Minibinder design against a Nocardia DUF3841 protein

A tryptophan on a loop stood out in the binding site of this DUF3841 domain-containing protein from Nocardia, a surface otherwise built largely from helices. All structures and outcomes here were computed predictions, with no assay behind them.

Target sequence: MRLWTLQAAEVVDAVRDNGIFRAQWQYAIVNWRPAYRAMVAEMERRGIACHGAAPVWCWPGRALRPRATRHTANSLLGLDQWARGVHLIKLDVPAALTMSTSYARWNDYLGVTMELLRNAGRNDGPAFPPDQAPMDWSSTLDNEWDNLQIVIPELRREWIVRSRYYPPDAETAARIAADPDLNPSLAVRTSPLSSAS

Starting binder, 86 residues: MDEDFDRFENAIHNPEAWRLFEEAAESVTSSEDYGELIDIMLKFNSRVIYVLMNSDDEDLEEKLEELEEEFKSDLEEFLRKVRERR

Predicted structure:
């Protein structure tokens, strides 16, 4: 299956050096982890083994154009993941390792699970039962603002068809320079869609 | 401000939208307020991603500006509701 993904430079380094990247839970946002575990559970129910990793986000169809790539990096990635620039990666992944779902329903599910944690006075814990936090994992689009998202268990060097590097633009570079706590970290950490999105 | 909302701030580029976001996040006191603001933030982020993936390069900035104006309007309505509940 032909996919694309937007990844921090650290992820590309890991794939280059080790032949494989798997997203690490310690870099996932803590109160998003129950939703991420539910995603992994559905992937495994479909026969997609994640091997203890968090999901990697990909997208179908035409890869981003150069200008949209920088805007998307600004919207999806934390400054720590963007500090060394970003790679737009075209992939050819075995279809048996892919799960397509509605991006809009995923965001609604994420919001519900965050609220449930807050109501329980927690910031992490087991995945919620389906009747308490229902999710429709189908690929049916929910509304006119929806996209398909595609999750995979890992990135492998042999799946990379092409990679294009984009450095931070001047505005983003200035924001990075002004952040005293900036830490270049690997793995899933950022907005609701993680570094894999 | 609740750290849960900090994670959405990367999509906000308009200074007025940023100020409204900060005020909205600081005004959250109930689970109802929390859930409503999370929904506004996730809606904004989802629509930003839709525009970025589905628009031509020459249209991007105009469409993103339109989304930020809608986001500002949603935040103003949220703040109005919160103030009325006090």
């Amino acid at each position: 299956m032909r996919l694309w993904t937007l990844q921090a430079a650290e992820v590309v380094d890991a794939v280059r050096d080790n032949g494989i990247f798997r997203a690490q839970w310690q870099y996932a946002i803590v109160n998003w982890r129950p939703a991420y575990r539910a995603m992994v559970a559905e992937m495994e129910r479909r026969g997609i083994a994640c091997h203890g990793a968090a999901p990697v986000w990909c997208w179908p169809g035409r890869a981003l154009r150069p200008r949209a790539t920088r805007h998307t990096a600004n919207s999806l990635l934390g400054l720590d993941q963007w500090a060394r620039g970003v790679h737009l990666i075209k992939l050819d992944v075995p279809a048996a390792l892919t799960m397509s779902t509605s991006y809009a329903r995923w965001n609604d599910y994420l919001g519900v699970t965050m609220e449930l944690l807050r109501n329980a006075g927690r910031n992490d814990g087991p995945a919620f039962p389906p009747d308490q936090a229902p999710m429709d994992w189908s690929s049916t689009l929910d509304n006119e603002w929806d996209n398909l998202q595609i999750v995979i268990p890992e990135l492998r060097r042999e799946w990379i068809v092409r990679s294009r590097y984009y450095p931070p633009d001047a505005e983003t570079a200035a924001r990075i320079a002004a952040d005293p706590d900036l830490n270049p970290s690997l793995a899933v950490r950022t907005s609701p869609l993680s570094s894999a999105s | 401000m609740d750290e849960d909302f900090d994670r959405f701030e990367n999509a906000i580029h308009n200074p007025e939208a940023w100020r409204l976001f900060e005020e909205a996040a600081e005004s959250v006191t109930s689970s109802e307020d929390y859930g409503e603001l999370i929904d506004i933030m996730l809606k904004f982020n989802s629509r930003v991603i839709y525009v970025l993936m589905n628009s031509d390069d020459e249209d991007l900035e105009e469409k993103l500006e339109e989304l930020e104006e809608e986001f500002k309007s949603d935040l103003e309505e949220f703040l109005r509701k919160v103030r009325e509940r006090r």

Each round altered the template, the best design so far. Mutated residues belonged to the binder, and the partners they touched to the target.

Round 1. Arg47Tyr in helix 3 was paired with Asp57Trp in helix 4. Arg47 had rested on the target's Trp145, and Asp57 on Arg65 and Arg67. The predicted interaction was neither stronger nor weaker, so the template stayed. Tyr47 kept the Trp145 contact, while Trp57 only grazed Arg67, making little apparent use of its large ring.

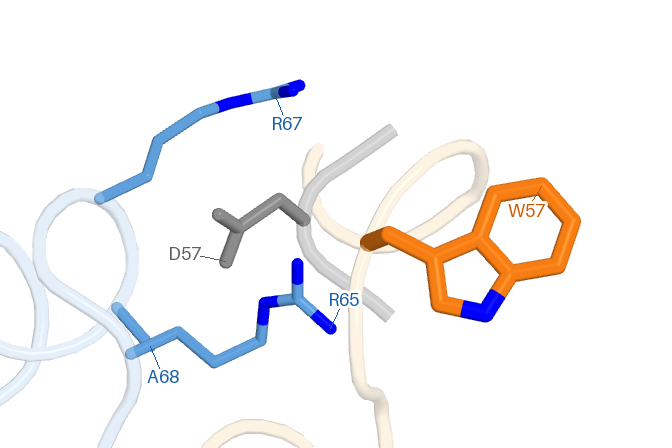
Asp57Trp near the target's Arg65, Arg67 and Ala68, with the old side chain gray, the new one orange and target residues blue. Here and below, any dashes link polar atoms that lie close in one sampled model; the text goes by what most predictions agree on, which may be fewer bonds.

Round 2. His13Lys changed a loop residue that had brushed Asn74, and Arg47Lys changed the partner of Trp145. In a word, the predicted binding was better, and both mutations entered the template. Lys47 still lay against Trp145, while Lys13 lightly touched Asn74, Glu171 and Thr172. The binder's Glu9 also gained a salt bridge to the target's Arg175. A positive charge near Glu171 may have helped, but neither mutation was tested alone.

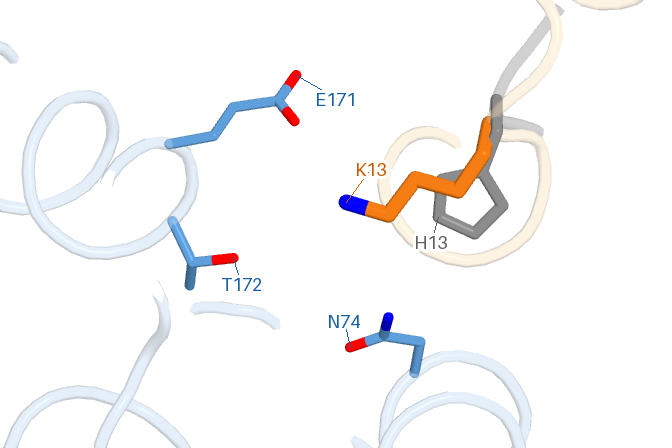
His13Lys with the target's Asn74, Glu171 and Thr172.

Round 3. Asp56Glu altered a loop residue at the fringe of Arg65, and Leu60Ile a helix 4 residue resting on Ala68. The modelled complex appeared as stable as the template, which was kept. Glu56 remained peripheral and Ile60 only skimmed Ala68, suggesting some tolerance at this edge.

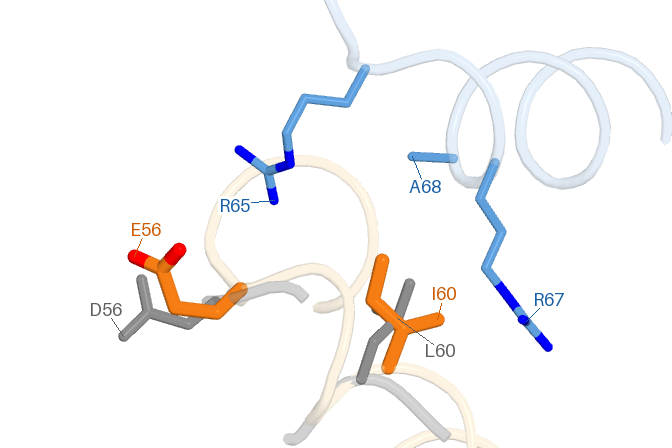
Leu60Ile and Asp56Glu with the target's Arg65, Arg67 and Ala68.

Round 4. Asn10Asp in helix 1 came with Lys13Phe. Asn10 had hydrogen-bonded to Asn74 and Arg175 and touched Leu79, while Lys13 had grazed Asn74, Glu171 and Thr172. Predicted binding was inferior to the template's, and the pair was dropped. Asp10 retained only Leu79, Phe13 leaned on Asn74, and the binder's Glu9 lost Arg175. Removing an amide donor and a positive charge probably unsettled this polar patch.

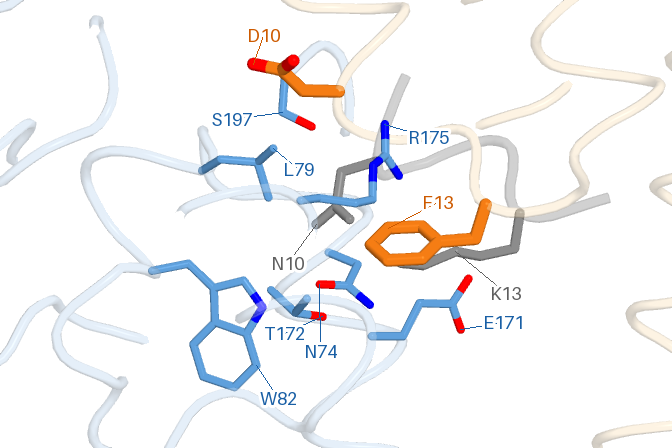
Asn10Asp and Lys13Phe near the target's Asn74, Leu79, Glu171 and Arg175.

Round 5. Glu9Asp shortened the helix 1 side chain that lay along Arg175 and salt-bridged it, and Val28Gly removed a loop side chain that just reached Arg118. The predicted interaction was weaker, so neither was kept. Asp9 held the salt bridge without the packing, and Gly28 made no lasting contact. The binder's Ser31 and Tyr34 also lost contacts, perhaps because glycine loosened the loop preceding them.

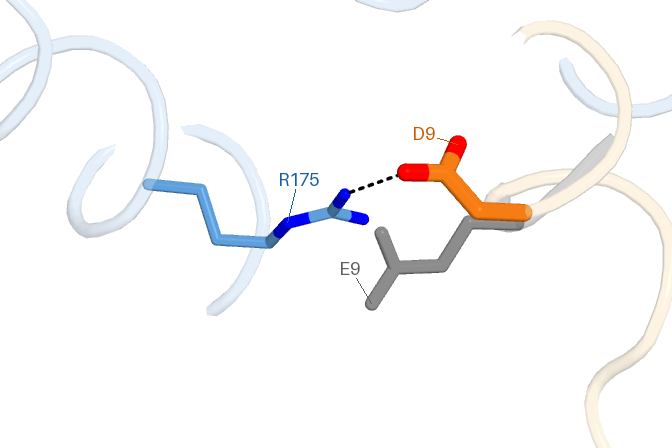
Glu9Asp with the target's Arg175.

Round 6. Glu9Asp, at the Arg175 contact, was now combined with Ser46Asn in helix 3, where serine had touched Tyr103. The computed effect was neutral, and the template stood. Asp9 again kept the salt bridge, while Asn46 met Ala104 and hydrogen-bonded to the Trp145 backbone. This pointed to Val28Gly as the liability in round 5, unless Asn46 masked a cost of Asp9.

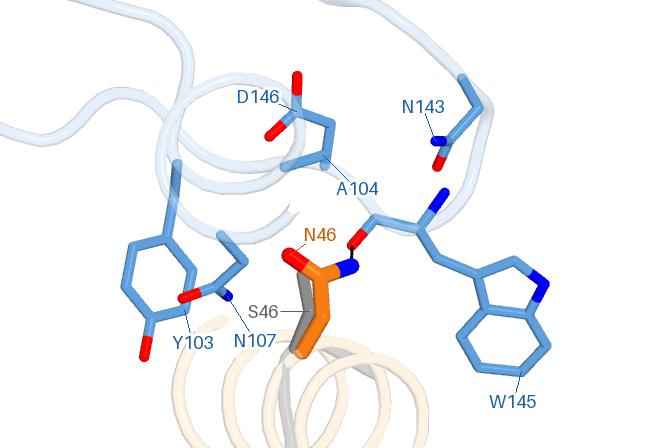
Ser46Asn near the target's Tyr103, Ala104, Asn107 and Trp145.

Round 7. Gly35His in helix 3 accompanied Asp57Gln. Gly35 had scarcely reached Glu115, and Asp57 had lain against Arg67, hydrogen-bonding to it through its own backbone. The modelled complex appeared less stable, and the variant was set aside. His35 hydrogen-bonded to Glu115 and Gln57 engaged Arg65 and Arg67, but the binder shifted, breaking its Asp2 salt bridge to Arg118 and its Asp4 hydrogen bond to Asn31. Histidine may have needed more room than the site offered.

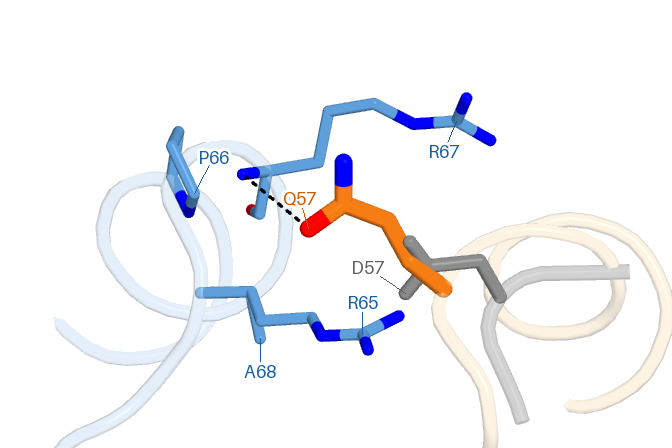
Asp57Gln with the target's Arg65, Pro66, Arg67 and Ala68.

Round 8. Gly35His, beside Glu115, was tried with Ile38Thr, one helical turn along, where isoleucine had packed against Met114. Set against the template, predicted binding was inferior, and both were discarded. His35 again bonded to Glu115, but the smaller, polar Thr38 lost Met114. That loss could have mattered, although the two setbacks sharing His35 also cast suspicion on bulk at position 35.

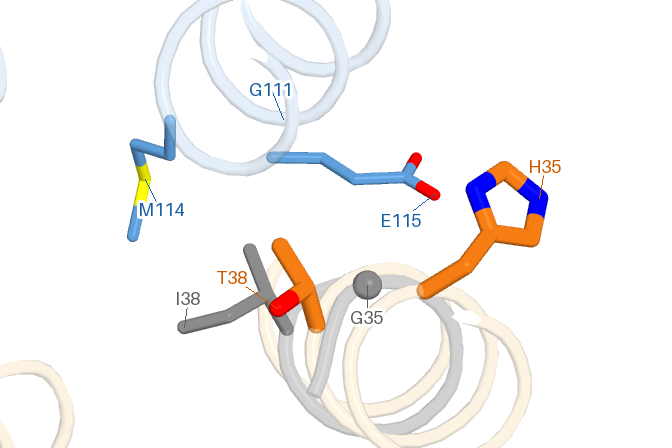
Gly35His and Ile38Thr with the target's Gly111, Met114 and Glu115.

Round 9. Asn45Gln and Ile49Val both fell in helix 3. Asn45 had hydrogen-bonded to Tyr103, and Ile49 had nestled among Trp59, Leu76 and Tyr103. The predicted interaction was neither stronger nor weaker, leaving the template unchanged. Gln45 bonded to the Ser75 backbone instead, and Val49 kept the same hydrophobic partners, apparently an even exchange.

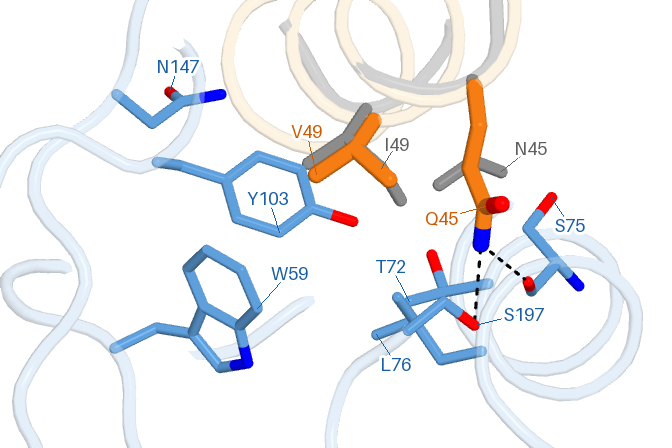
Ile49Val and Asn45Gln near the target's Trp59, Ser75, Leu76 and Tyr103.

Round 10. Asp57Gln and Glu61Asn removed negative charges from helix 4. Asp57 had contacted Arg67, and Glu61 had brushed Arg67 and His71. In short, the prediction was neutral, and neither was adopted. Gln57 lay against Arg65 and Arg67, and Asn61 hydrogen-bonded to Arg67. Neutral amides seemed adequate here, making Gly35His the likelier cause of the decline in round 7.

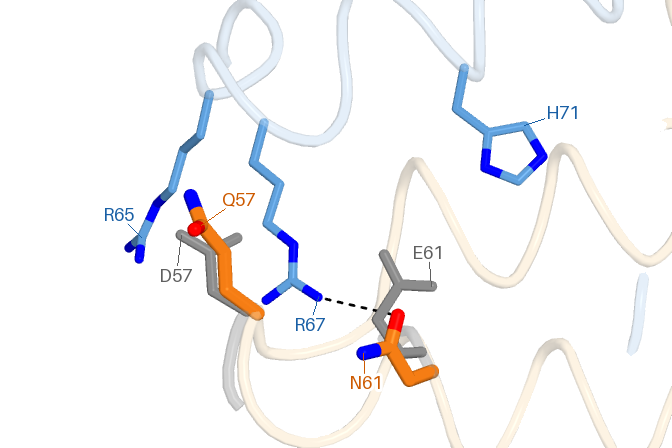
Asp57Gln and Glu61Asn with the target's Arg65, Arg67 and His71.

Round 11. Ile49Met changed the residue among Trp59, Leu76 and Tyr103, and Asp57Glu lengthened the one on Arg67. The modelled complex appeared as stable as the template, which remained in place. Met49 additionally reached Thr72, and Glu57 touched Arg65 and hydrogen-bonded to the backbone of Arg67 and Ala68. The contacts did not explain the lack of gain.

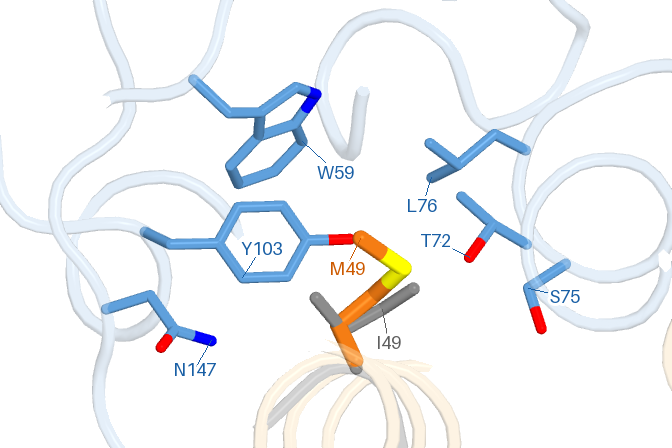
Ile49Met near the target's Trp59, Thr72, Leu76 and Tyr103.

Round 12. Asp4Met replaced a helix 1 residue hydrogen-bonded to Asn31, and Ser55Asn a loop residue grazing Arg65. Predicted binding was indistinguishable from the template's, so neither was retained. Met4 settled against Trp32 and Met114, while Asn55 had no consistent partner. The new hydrophobic packing may have offset the loss of both that hydrogen bond and the binder's Asp2 salt bridge to Arg118.

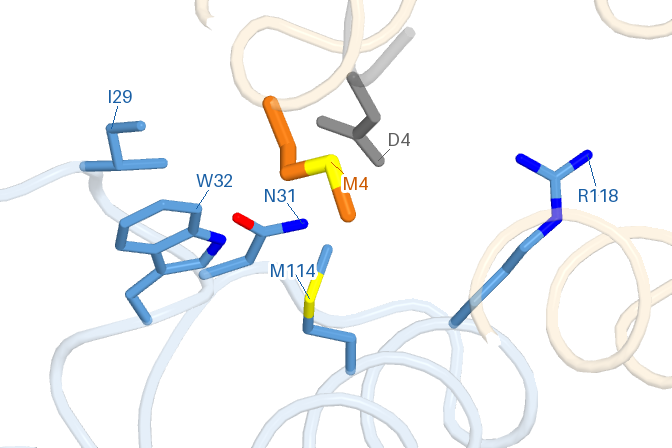
Asp4Met near the target's Asn31, Trp32, Met114 and Arg118.

Round 13. Asn45Arg, at the hydrogen bond to Tyr103, was paired with Ile49Met, in the patch formed by Trp59, Leu76 and Tyr103. The predicted interaction was stronger, and this variant became the template. Arg45 hydrogen-bonded to both Tyr103 and Asn107. Met49 added Thr72 and a backbone hydrogen bond to Asn147, and the binder's Leu42 gained Leu110. Since Met49 had brought no gain alongside Glu57, arginine's long reach and hydrogen-bond donors probably mattered, alone or together with methionine.

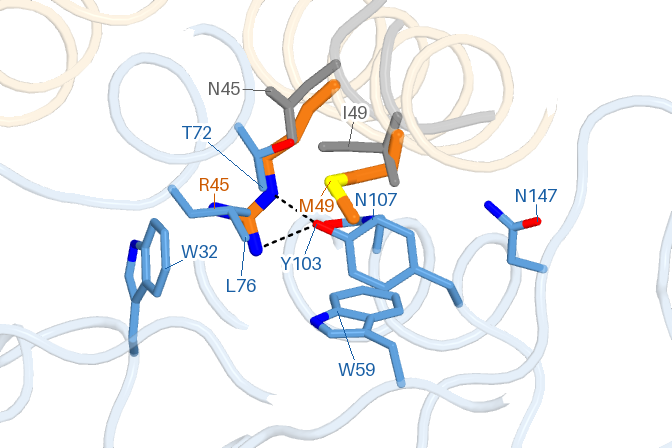
Ile49Met and Asn45Arg near the target's Trp59, Thr72, Tyr103, Asn107 and Asn147.

Round 14. Asp4Phe came with Asp57Glu. In the new template, Asp4 had bonded to Asn31 and salt-bridged Arg118, and Asp57 had rested on Arg65. The computed verdict was neutral, and the template held. Phe4 lay against Trp32 and Met114, while Glu57 again reached the backbone of Arg67 and Ala68. As with methionine, hydrophobic packing at position 4 seemed to substitute for polar contacts.

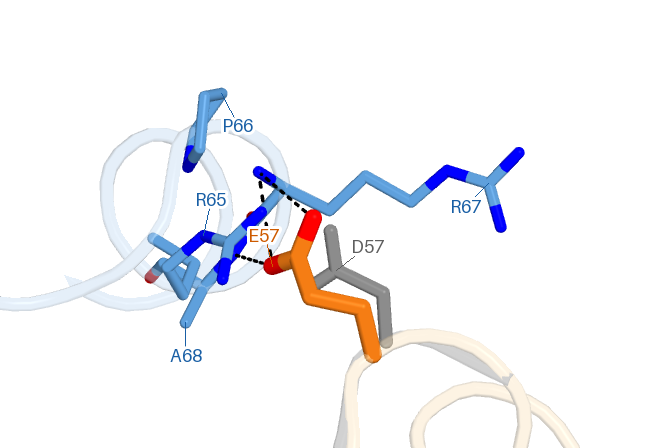
Asp57Glu with the target's Arg65, Pro66, Arg67 and Ala68.

Round 15. Asp2Glu lengthened a loop residue salt-bridged to Arg118, and Leu64Val shortened a helix 4 residue lying against His71. The modelled complex appeared less stable, so the pair was dropped. Glu2 preserved the salt bridge, whereas Val64 lost His71. Valine's shorter reach and poorer fit to helices offered the likelier explanation, though it was not tested separately.

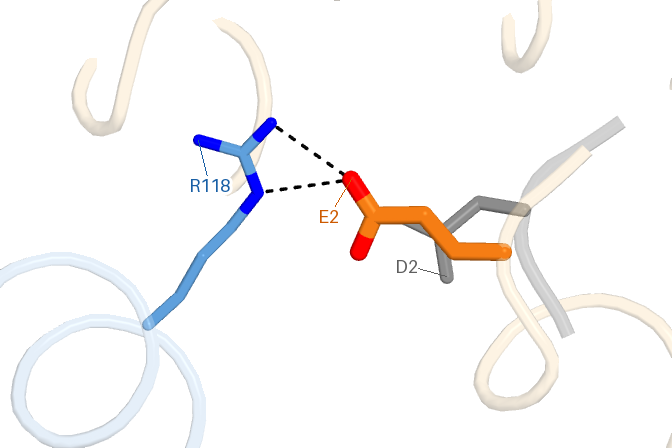
Asp2Glu with the target's Arg118.

Round 16. Met53Leu in helix 3 was combined with Asp57Glu. Met53 had touched Trp4, Trp59 and Asn147, and Asp57 had touched Arg65. Predicted binding was indistinguishable from that of the template, which was kept. Leu53 held the same partners, and Glu57 repeated its bonds to the target backbone. The tryptophans appeared to accept either aliphatic side chain.

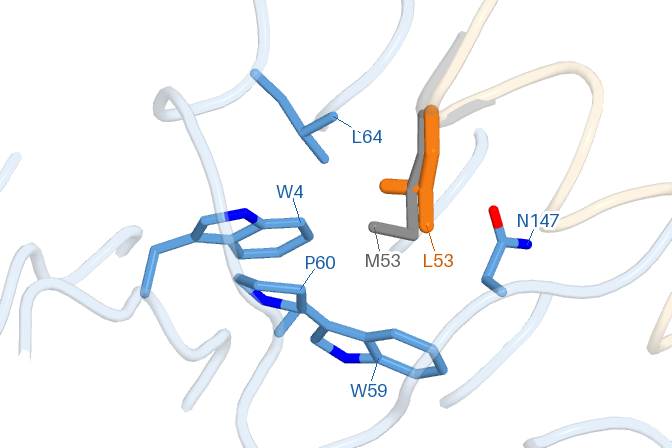
Met53Leu near the target's Trp4, Trp59 and Asn147.

Round 17. Ser31Asn in helix 3 altered a residue hydrogen-bonded to Asn119, while Asp57Glu altered the neighbor of Arg65. The predicted interaction was neither stronger nor weaker, and neither mutation was adopted. The binder's Asn31 bonded to Arg118 as well as Asn119, and Glu57 touched Arg65 and Arg67. Such polar contacts may have done little more than replace those with water.

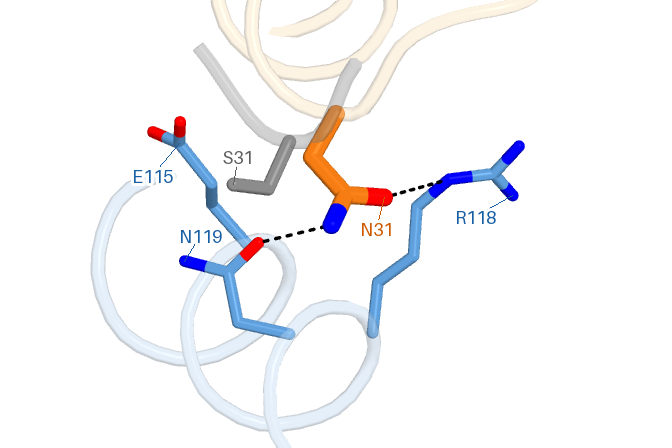
Ser31Asn with the target's Glu115, Arg118 and Asn119.

The best design came from round 13 and carried His13Lys, Asn45Arg, Arg47Lys and Ile49Met. Its interface was modelled with confidence, and it was predicted to bind better than the starting design.

Final binder: MDEDFDRFENAIKNPEAWRLFEEAAESVTSSEDYGELIDIMLKFRSKVMYVLMNSDDEDLEEKLEELEEEFKSDLEEFLRKVRERR

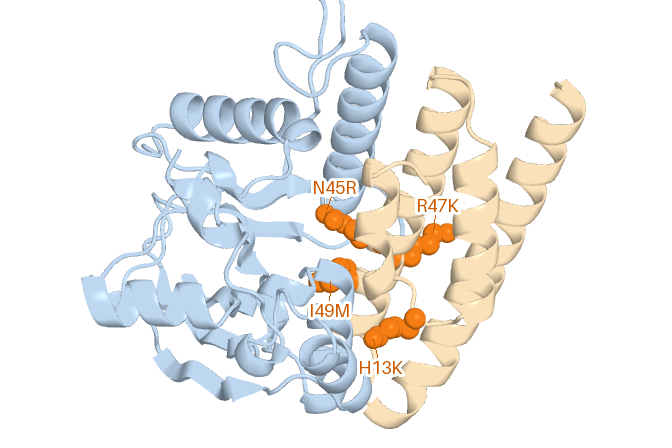
The final complex, with the target pale blue, the binder pale orange and side chains differing from the start as orange spheres.

The predictions favored a binder whose helix 3 carried most of the interface. Aliphatic side chains at positions 49 and 53 covered the target's Trp59, Leu76, Tyr103 and Trp4, while the binder's Lys47 and Tyr50 lay against Trp145. The preferred arrangement had arginine at 45, bonding to the target's Tyr103 and Asn107, alongside methionine at 49. Hydrophobic residues with enough reach appeared useful at 38 and 64, facing the target's Met114 and His71.

Around that core, the models favored the binder's Asn10 near Asn74 and Arg175, and Lys13, which salt-bridged Glu171 in the final complex. Position 4 tolerated acidic or hydrophobic side chains, and no round that changed position 57 improved predicted binding. With the caveat that mutations always came in pairs, the predictions argued against bulk at 35, glycine at 28, shorter side chains at 38 or 64, and aspartate at 10 combined with phenylalanine at 13.